Side-chain swaps in a minibinder against an N-acetyltransferase

The binder covers a surface of the N-acetyltransferase that runs from a largely nonpolar helix near the N-terminus, across polar strands, to an acidic patch. It is a 67-residue minibinder with two helices. All structures and outcomes here come from computational prediction and assessment of the interface, and none is measured.

Target sequence: MKTIDFKMWQLCEKPTIKKQIKRWLKLQEEVPTLWKDCDFESKGIQLLFRNYTNDINEPCLTIASVYLADELQNQGVLKSLLNYVSEKSPWNIIAFEDIGNAHLRDFCIKYGFKPVSSRYPSSFFILHQQESTLSI

Starting binder: MSEREKIYEDYFKKRQEIIKKLRKLYKIYIRDPDNEELEKEIEELFEEYDKLKSEFKKELKELINSQ

The two are predicted to dock like this:
């Protein structure tokens, strides 16, 4: 699947965030090098995912950017997203890259995420089993 | 109209203009998918869209920080 076709599908079919993530994860099985990064968009939600981050030597589900509209904040959206990706991700690591928001940093610390390295102290990761780490 | 509403309205207007152009070009592209010039034109519109999203996020962040 070409990048143009995927982006046009996002704009024309307006799939849910979960459908977009599911399709991107499927592309990781086929052509991971073409799909290292992916934007997802739905009403009031903008995300950027990567299949890598600095100082982690294996593929990982990296949340590089999160935007939630005001009406979606404090509604459990981020927690629901993490539960979904923990269930569906084929990788052992979930990460947040370059956190600049104190609430997101506090969220990461609360749920057991650790800094990636001393070189990237604003990036956080968690090692999880194939079950949700937030549920355990 | 609040400043937040103005930022959203401006974003959605500009977004819709880009999406209209993309839909028009994509209808042509699906019939001629080996057209490298058309592919480049579509990619440039997606770059414009990415810039618009970045500007939108920046304006909202600046509004929140100014309160």
């Amino acid at each position: 699947m070409k990048t143009i076709d995927f982006k046009m599908w996002q704009l024309c079919e307006k799939p849910t965030i979960k459908k977009q993530i599911k399709r991107w994860l499927k592309l990781q099985e086929e052509v991971p090098t073409l799909w290292k990064d992916c934007d997802f968009e739905s009403k009031g939600i903008q995300l950027l995912f990567r299949n890598y981050t600095n100082d982690i030597n294996e593929p990982c589900l990296t949340i590089a950017s999160v935007y939630l509209a005001d009406e979606l904040q404090n509604q459990g959206v981020l927690k629901s997203l993490l539960n979904y990706v923990s269930e569906k991700s084929p990788w052992n690591i979930i990460a947040f890259e370059d956190i600049g928001n104190a609430h997101l940093r506090d969220f990461c610390i609360k749920y057991g995420f650790k800094p990636v390295s001393s070189r990237y102290p604003s990036s956080f990761f968690i090692l999880h089993q194939q079950e949700s780490t937030l549920s355990i | 109209m609040s400043e937040r509403e103005k930022i959203y309205e401006d974003y959605f207007k500009k977004r819709q203009e880009i999406i209209k152009k993309l839909r028009k070009l994509y209808k042509i592209y699906i019939r001629d998918p080996d057209n490298e010039e058309l592919e480049k034109e579509i990619e440039e519109l997606f770059e414009e869209y990415d810039k618009l999203k970045s500007e939108f996020k920046k304006e909202l962040k600046e509004l929140i920080n100014s309160q």

At the start, binder L22, Y26, I42 and F46 lie against the target helix that bears I4, M8 and L11. Binder Y11, R15 and Y49 meet target E41, binder Y8, F56 and L60 meet target Y67, and binder R4 pairs with target D70 and E71. Every swap is in the binder. Each trial is made from, and compared with, the incumbent, meaning the best design so far.

Trial 1. F12Y increases predicted affinity. In the binder's first helix, F12 has no steady contact with the target, whereas the tyrosine just reaches the target loop at K43 and G44. Elsewhere, binder K57 stops packing against target Q46. A hydroxyl may suit this polar edge, but so light a touch explains little of the gain. Y12 enters the incumbent.

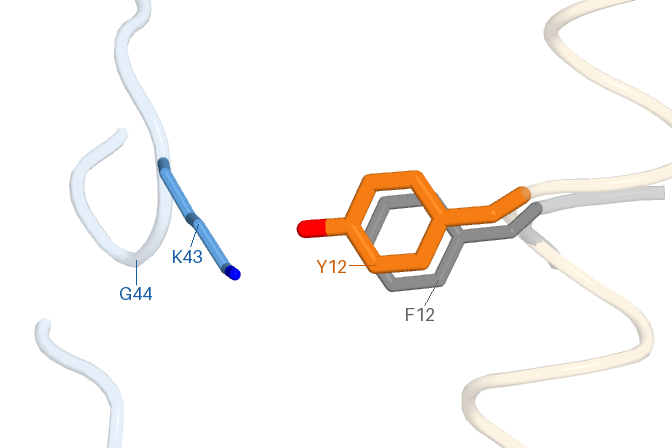
F12Y beside target K43 and G44, with the old side chain in gray, the new one in orange and target residues in blue. Here and below, any dashes link polar atoms that lie close in one sampled model; some don't hold up in repeat predictions, and the text doesn't count them.

Trial 2. Y26Q leaves predicted affinity about the same. The tyrosine, in the first helix, packs against target I4 and M8 and hydrogen-bonds to D5, while the glutamine rests on M8 and C12. Binder Y12 gains a hydrogen bond to the backbone of target G44, and binder Q16 gains one to target K14, although binder R15 also nears that like-charged lysine. The gains and losses plausibly cancel, and Y26 stays.

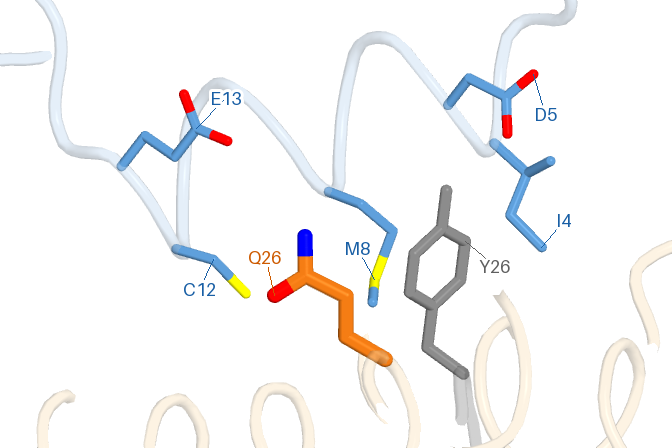
Y26Q with target I4, D5, M8, C12 and E13.

Trial 3. F56T ranks lower. From the second helix, F56 lays its ring against target Y67, and threonine makes no lasting contact in its place. The likely cost is that aromatic packing is given up with nothing in return. The incumbent is unchanged.

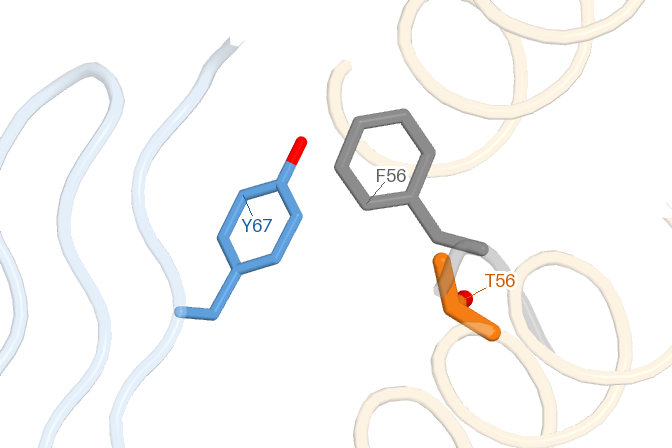
F56T with target Y67.

Trial 4. With F46Y, predicted affinity decreases sharply. F46, in the second helix, sits against target K7, M8 and L11, but the tyrosine variant cannot be placed on the target with confidence. Only a hydroxyl has been added, which suggests that this greasy site lacks either the room or a hydrogen-bonding partner for it. F46 is retained.

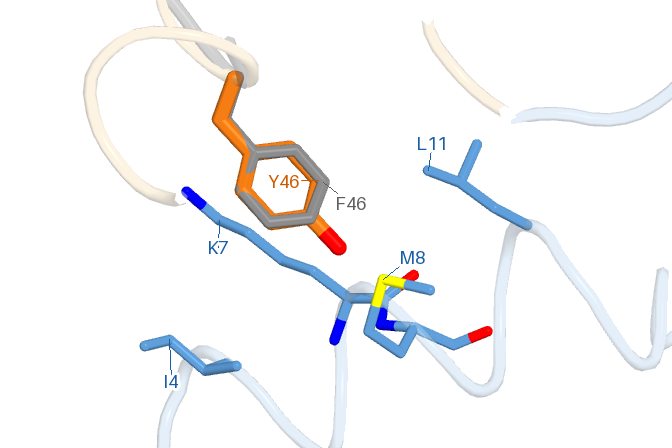
F46Y with target I4, K7, M8 and L11.

Trial 5. F56V is expected to reduce affinity. Like threonine, valine loses the ring's contact with target Y67 and finds no other. Binder Y8 also loses its hydrogen bond to Y67, and binder R4 its packing against target D70. Valine is nonpolar, so threonine's polarity is an unlikely explanation for trial 3. Both side chains seem too short to reach a partner, and both are beta-branched, which helices tend to disfavor. The swap is dropped.

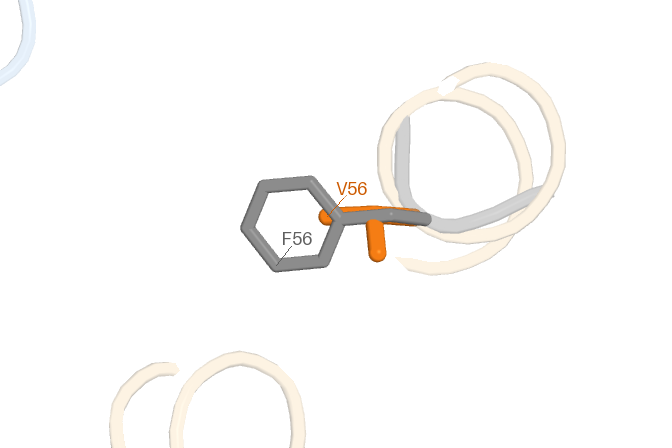
F56V, with the old binder laid onto the new pose.

Trial 6. The combination of R4H, E39F, I42V and K53R ranks below the incumbent. Histidine at binder position 4 packs against target D70 and hydrogen-bonds to it, but the arginine's salt bridge is gone. Binder F39 and V42 keep their predecessors' contact with target I4. Where binder K53 only grazes the strands, R53 forms salt bridges with target D39 and E41 and a hydrogen bond to Q46. Binder Y8, meanwhile, loses its hydrogen bond to target Y67. The new polar contacts evidently do not make up for the rest, though no single swap can be blamed, and none is kept.

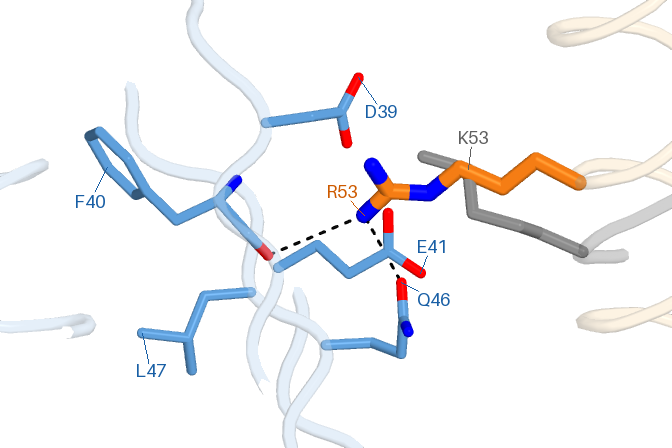
K53R with target D39, E41, Q46 and their neighbors.

Trial 7. R23I, Y26M, F46Y and F56L together are expected to reduce affinity greatly. In the incumbent, binder R23 lies against target C12, binder Y26 and F46 cover the same target helix, and binder F56 meets target Y67. The variant has no reliable pose from which to read new contacts. F46Y does this on its own in trial 4, so the result says little about the other three swaps. The incumbent stands.

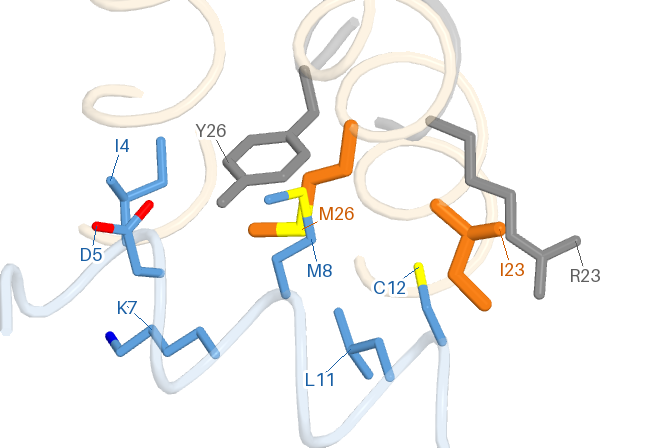
Y26M and R23I with target I4, D5, K7, M8, L11 and C12.

Trial 8. E43K ranks about level with the incumbent. This second-helix glutamate only brushes target I4, and the lysine packs against it, while binder R4 loses its packing against target D70. Reversing the charge matters little, perhaps because the partner is a nonpolar side chain. Binder E43 stays.

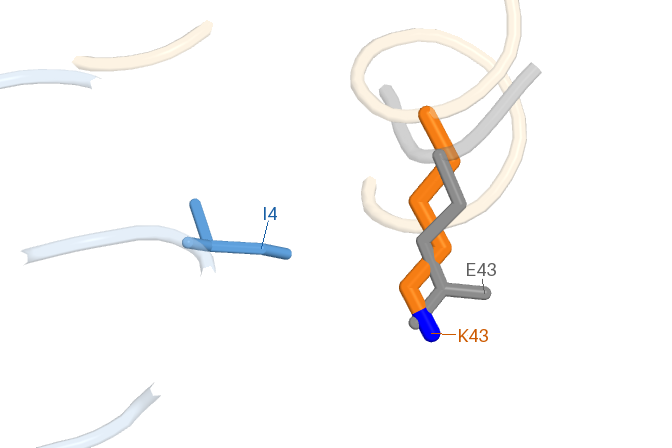
E43K with target I4.

Trial 9. E39N is expected to enhance affinity. Glutamate and asparagine at this second-helix position both pack against target I4. The new contact is elsewhere, a salt bridge from D34 in the binder's loop to target K2. A shorter, neutral side chain may let this end of the binder settle better, but the local contacts do not show why. N39 joins Y12 in the incumbent.

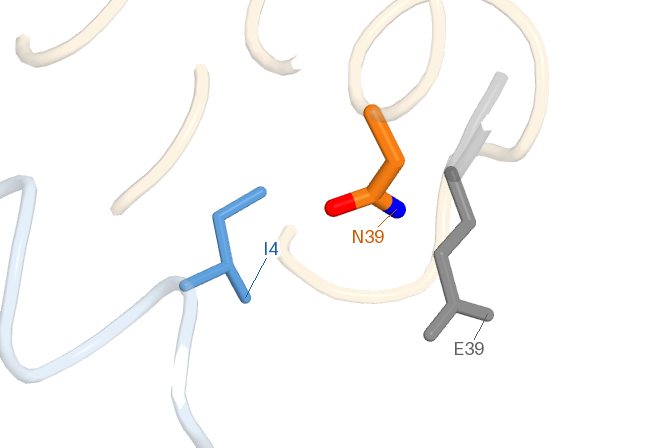
E39N with target I4.

Trial 10. Predicted affinity decreases steeply with R4I, Y29F, I42L and D50G. The swaps remove the charge that pairs binder R4 with target D70 and the hydroxyl that links binder Y29 to target D5. They also reshape binder I42, which lies against target I4 and M8, and put a flexible glycine into the second helix, where binder D50 skims target K7. No dependable pose emerges, so the cause cannot be assigned. All four are set aside.

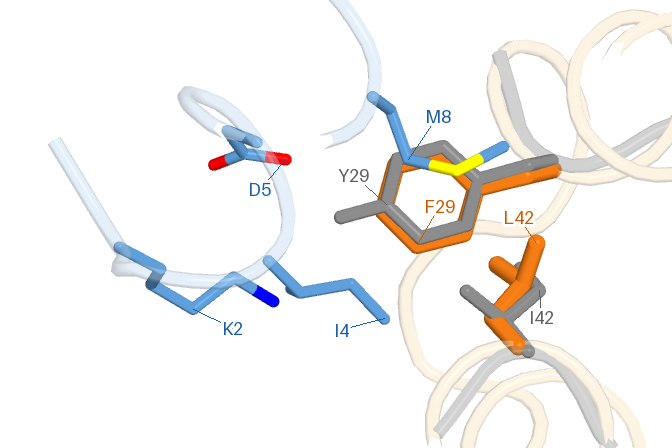
Y29F and I42L with target K2, I4, D5 and M8, the variant laid onto the earlier design's pose.

Trial 11. R4M, Y11D, I42T and D50Y rank far lower as a set. Again the arginine that pairs with target D70 is removed. Binder Y11, hydrogen-bonded to target Q46, becomes an acid near the acidic strand, and binder I42 turns polar against target I4 and M8. A bulky ring replaces binder D50 beside target K7. Any of these could hurt, but the modelled complex is too uncertain to separate them. The incumbent holds.

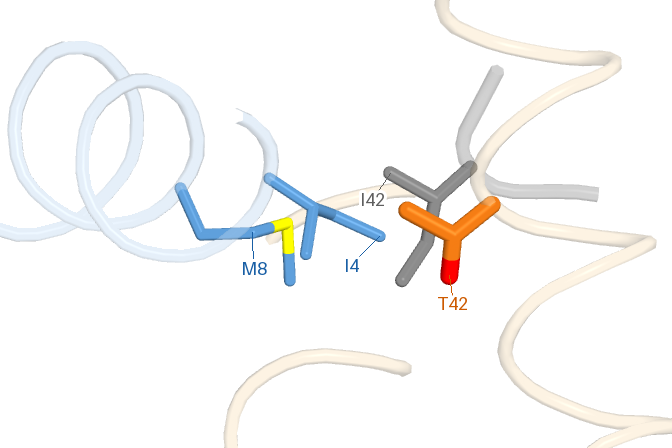
I42T with target I4 and M8.

Trial 12. With I19V, K53M, F56N and K61R, predicted affinity increases by a large margin. Binder V19 packs against target L11, which I19 only grazes, and binder M53 settles against target D39, where K53 has slight contact. In the incumbent's model, binder F56 no longer rests on target Y67 and merely brushes Q46. The asparagine hydrogen-bonds to Q46, so unlike threonine and valine it has a partner. Binder K61 has no steady contact, but R61 reaches target D98 with a salt bridge and a hydrogen bond to its backbone. Elsewhere, binder S2 gains a hydrogen bond to target D70, and binder R4 trades its packing on D70 for packing on Y67 and a hydrogen bond to the L68 backbone. Binder Y11 loses its bond to target Q46, and binder Y49 its packing on target E41. Better anchoring at this end of the binder is a plausible reason for the gain, though the credit belongs to the set. All four swaps are carried forward.

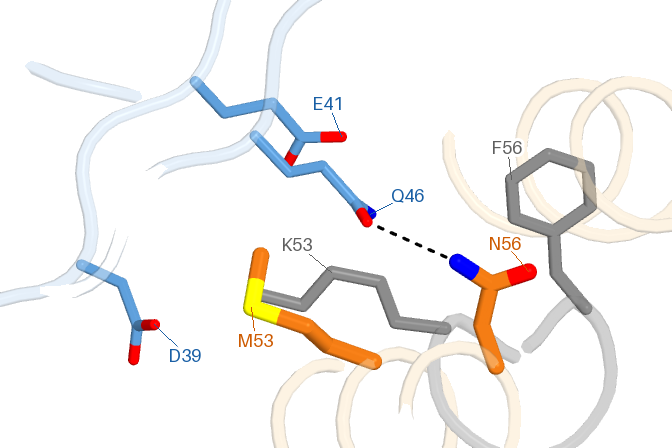
K53M and F56N with target D39, E41 and Q46.

Trial 13. R4E decreases predicted affinity. Early in the first helix, the arginine rests on target Y67, bonds to the L68 backbone and forms a salt bridge with D70. The glutamate does none of this and only skims target G100 and N101. The pose shifts, and binder S2 and E5 lose contacts with target D70, despite new contacts from binder Y8, Y11 and Y12 along the strands. The acidic patch probably repels the added negative charge. R4 stays.

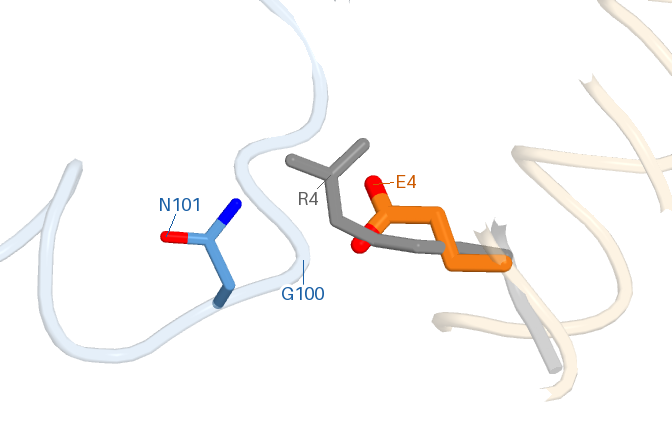
R4E with target G100 and N101, the old binder laid onto the new pose.

Trial 14. Q16G ranks far below the incumbent. Neither residue has a steady target contact, yet binder Y12 loses its packing on target K43, binder L22 its packing on target L11, and binder R61 its bond to the target D98 backbone. Glycine favors helices poorly, so the likely cause is a loosened first helix that presents the interface less well. Q16 is retained.

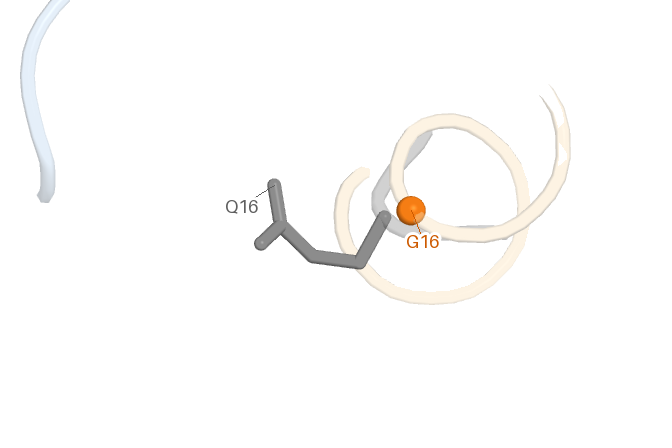
Q16G, with no target residue close enough to be drawn.

Trial 15. Y8L, Y12W, D34Q and R61N produce no clear change in predicted affinity. Binder Y8 packs against target G44, Q46 and Y67 and bonds to the G44 backbone, whereas leucine rests on S65. Tryptophan at binder position 12 leaves target K43 for D39, E41 and Q46. Binder Q34 loses a faint contact with target K2, and binder N61 gives up target D98, just touching N54. The pose shifts, with binder R4 moving from target Y67 and L68 to the A64 backbone and a salt bridge with E97, near the like-charged R50. This different arrangement appears to offset what it loses, and the incumbent remains.

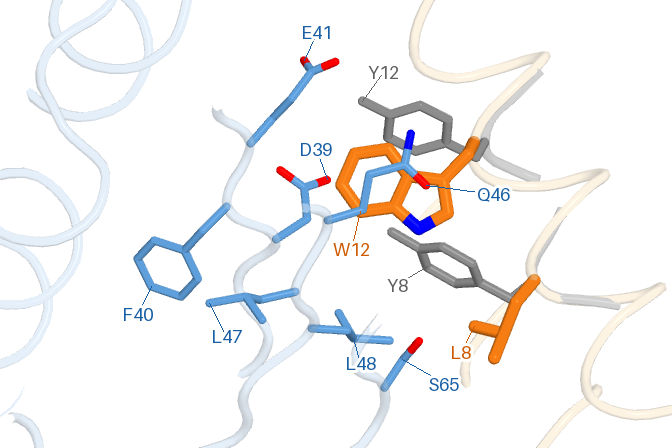
Y8L and Y12W with target D39, E41, Q46, L48 and S65, the old binder laid onto the new pose.

Trial 16. R15Y, L22A, L25K and M53L rank about even with the incumbent. Binder Y15 forfeits the arginine's salt bridge with target E41 but packs against both E41 and L11. Binder A22 keeps contact with target L11 and adds M8, while position 25 only brushes M8 as either leucine or lysine. Binder L53 keeps target D39 and adds Q46. The hydrogen bond to target E41 from binder Y49 is lost, and one from binder Y8 appears. Added packing may balance the missing charge pair. These swaps are not kept.

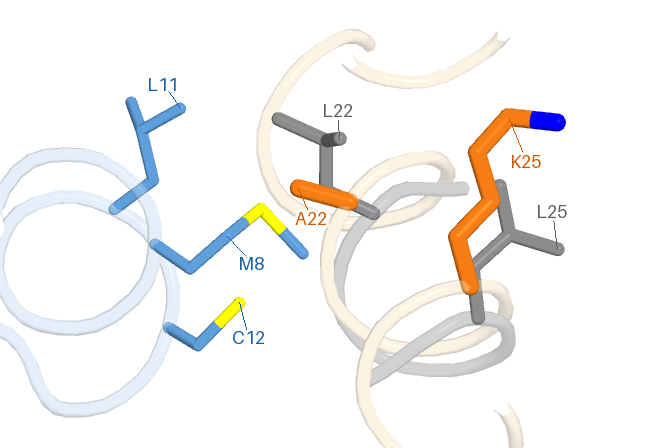
L22A and L25K with target M8, L11 and C12.

Trial 17. S2R is expected to reduce affinity. The serine, just ahead of the first helix, hydrogen-bonds to target D70. Arginine makes no steady contact despite its complementary charge, and binder R4 loses its packing against target Y67. A short hydrogen-bond donor seems to fit here better than a long, flexible cation. S2 stays.

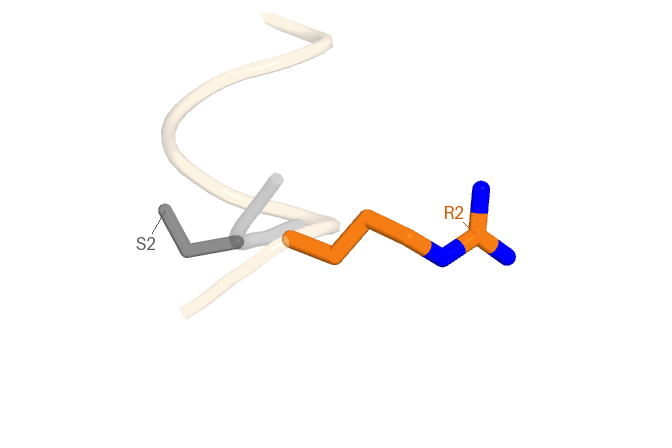
S2R, with the old binder laid onto the new pose.

The best design overall comes from trial 12 and carries F12Y, I19V, E39N, K53M, F56N and K61R. It ranks far higher than the start, and its interface is predicted with confidence.

Final binder: MSEREKIYEDYYKKRQEIVKKLRKLYKIYIRDPDNEELNKEIEELFEEYDKLMSENKKELRELINSQ

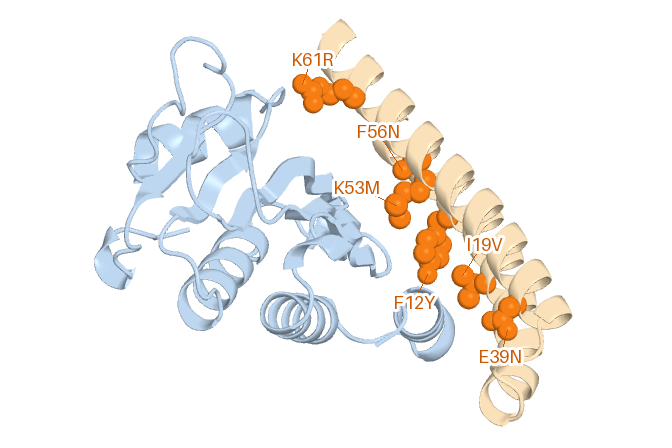
The final complex, with the target in pale blue, the binder in pale orange and side chains that differ from the start as orange spheres.

Against target I4, K7, M8 and L11, the predictions favor nonpolar cover centered on phenylalanine at binder position 46, flanked in the final design by V19, L22 and I42. Nearby, neutral asparagine does better than glutamate at binder position 39, while positions 26 and 43 tolerate the swaps tried singly.

Along the strands, the favored design offers polar partners: binder Y11, R15 and Y49 for target E41, Y12 beside target K43, and N56 for target Q46. Binder Y8 and L60 cover target Y67, and binder M53 rests on target D39. Target D70 is best met by binder S2 and R4, and target D98 by binder R61. The support for V19, M53, N56 and R61 is joint, and some of these contacts can be traded for others at no clear predicted cost.

The predictions disfavor a hydroxyl on the ring at binder position 46, an acid at 4, arginine at 2, and short beta-branched residues at 56. They also weigh against glycine at 16, a helix position that matters even without a steady contact with the target.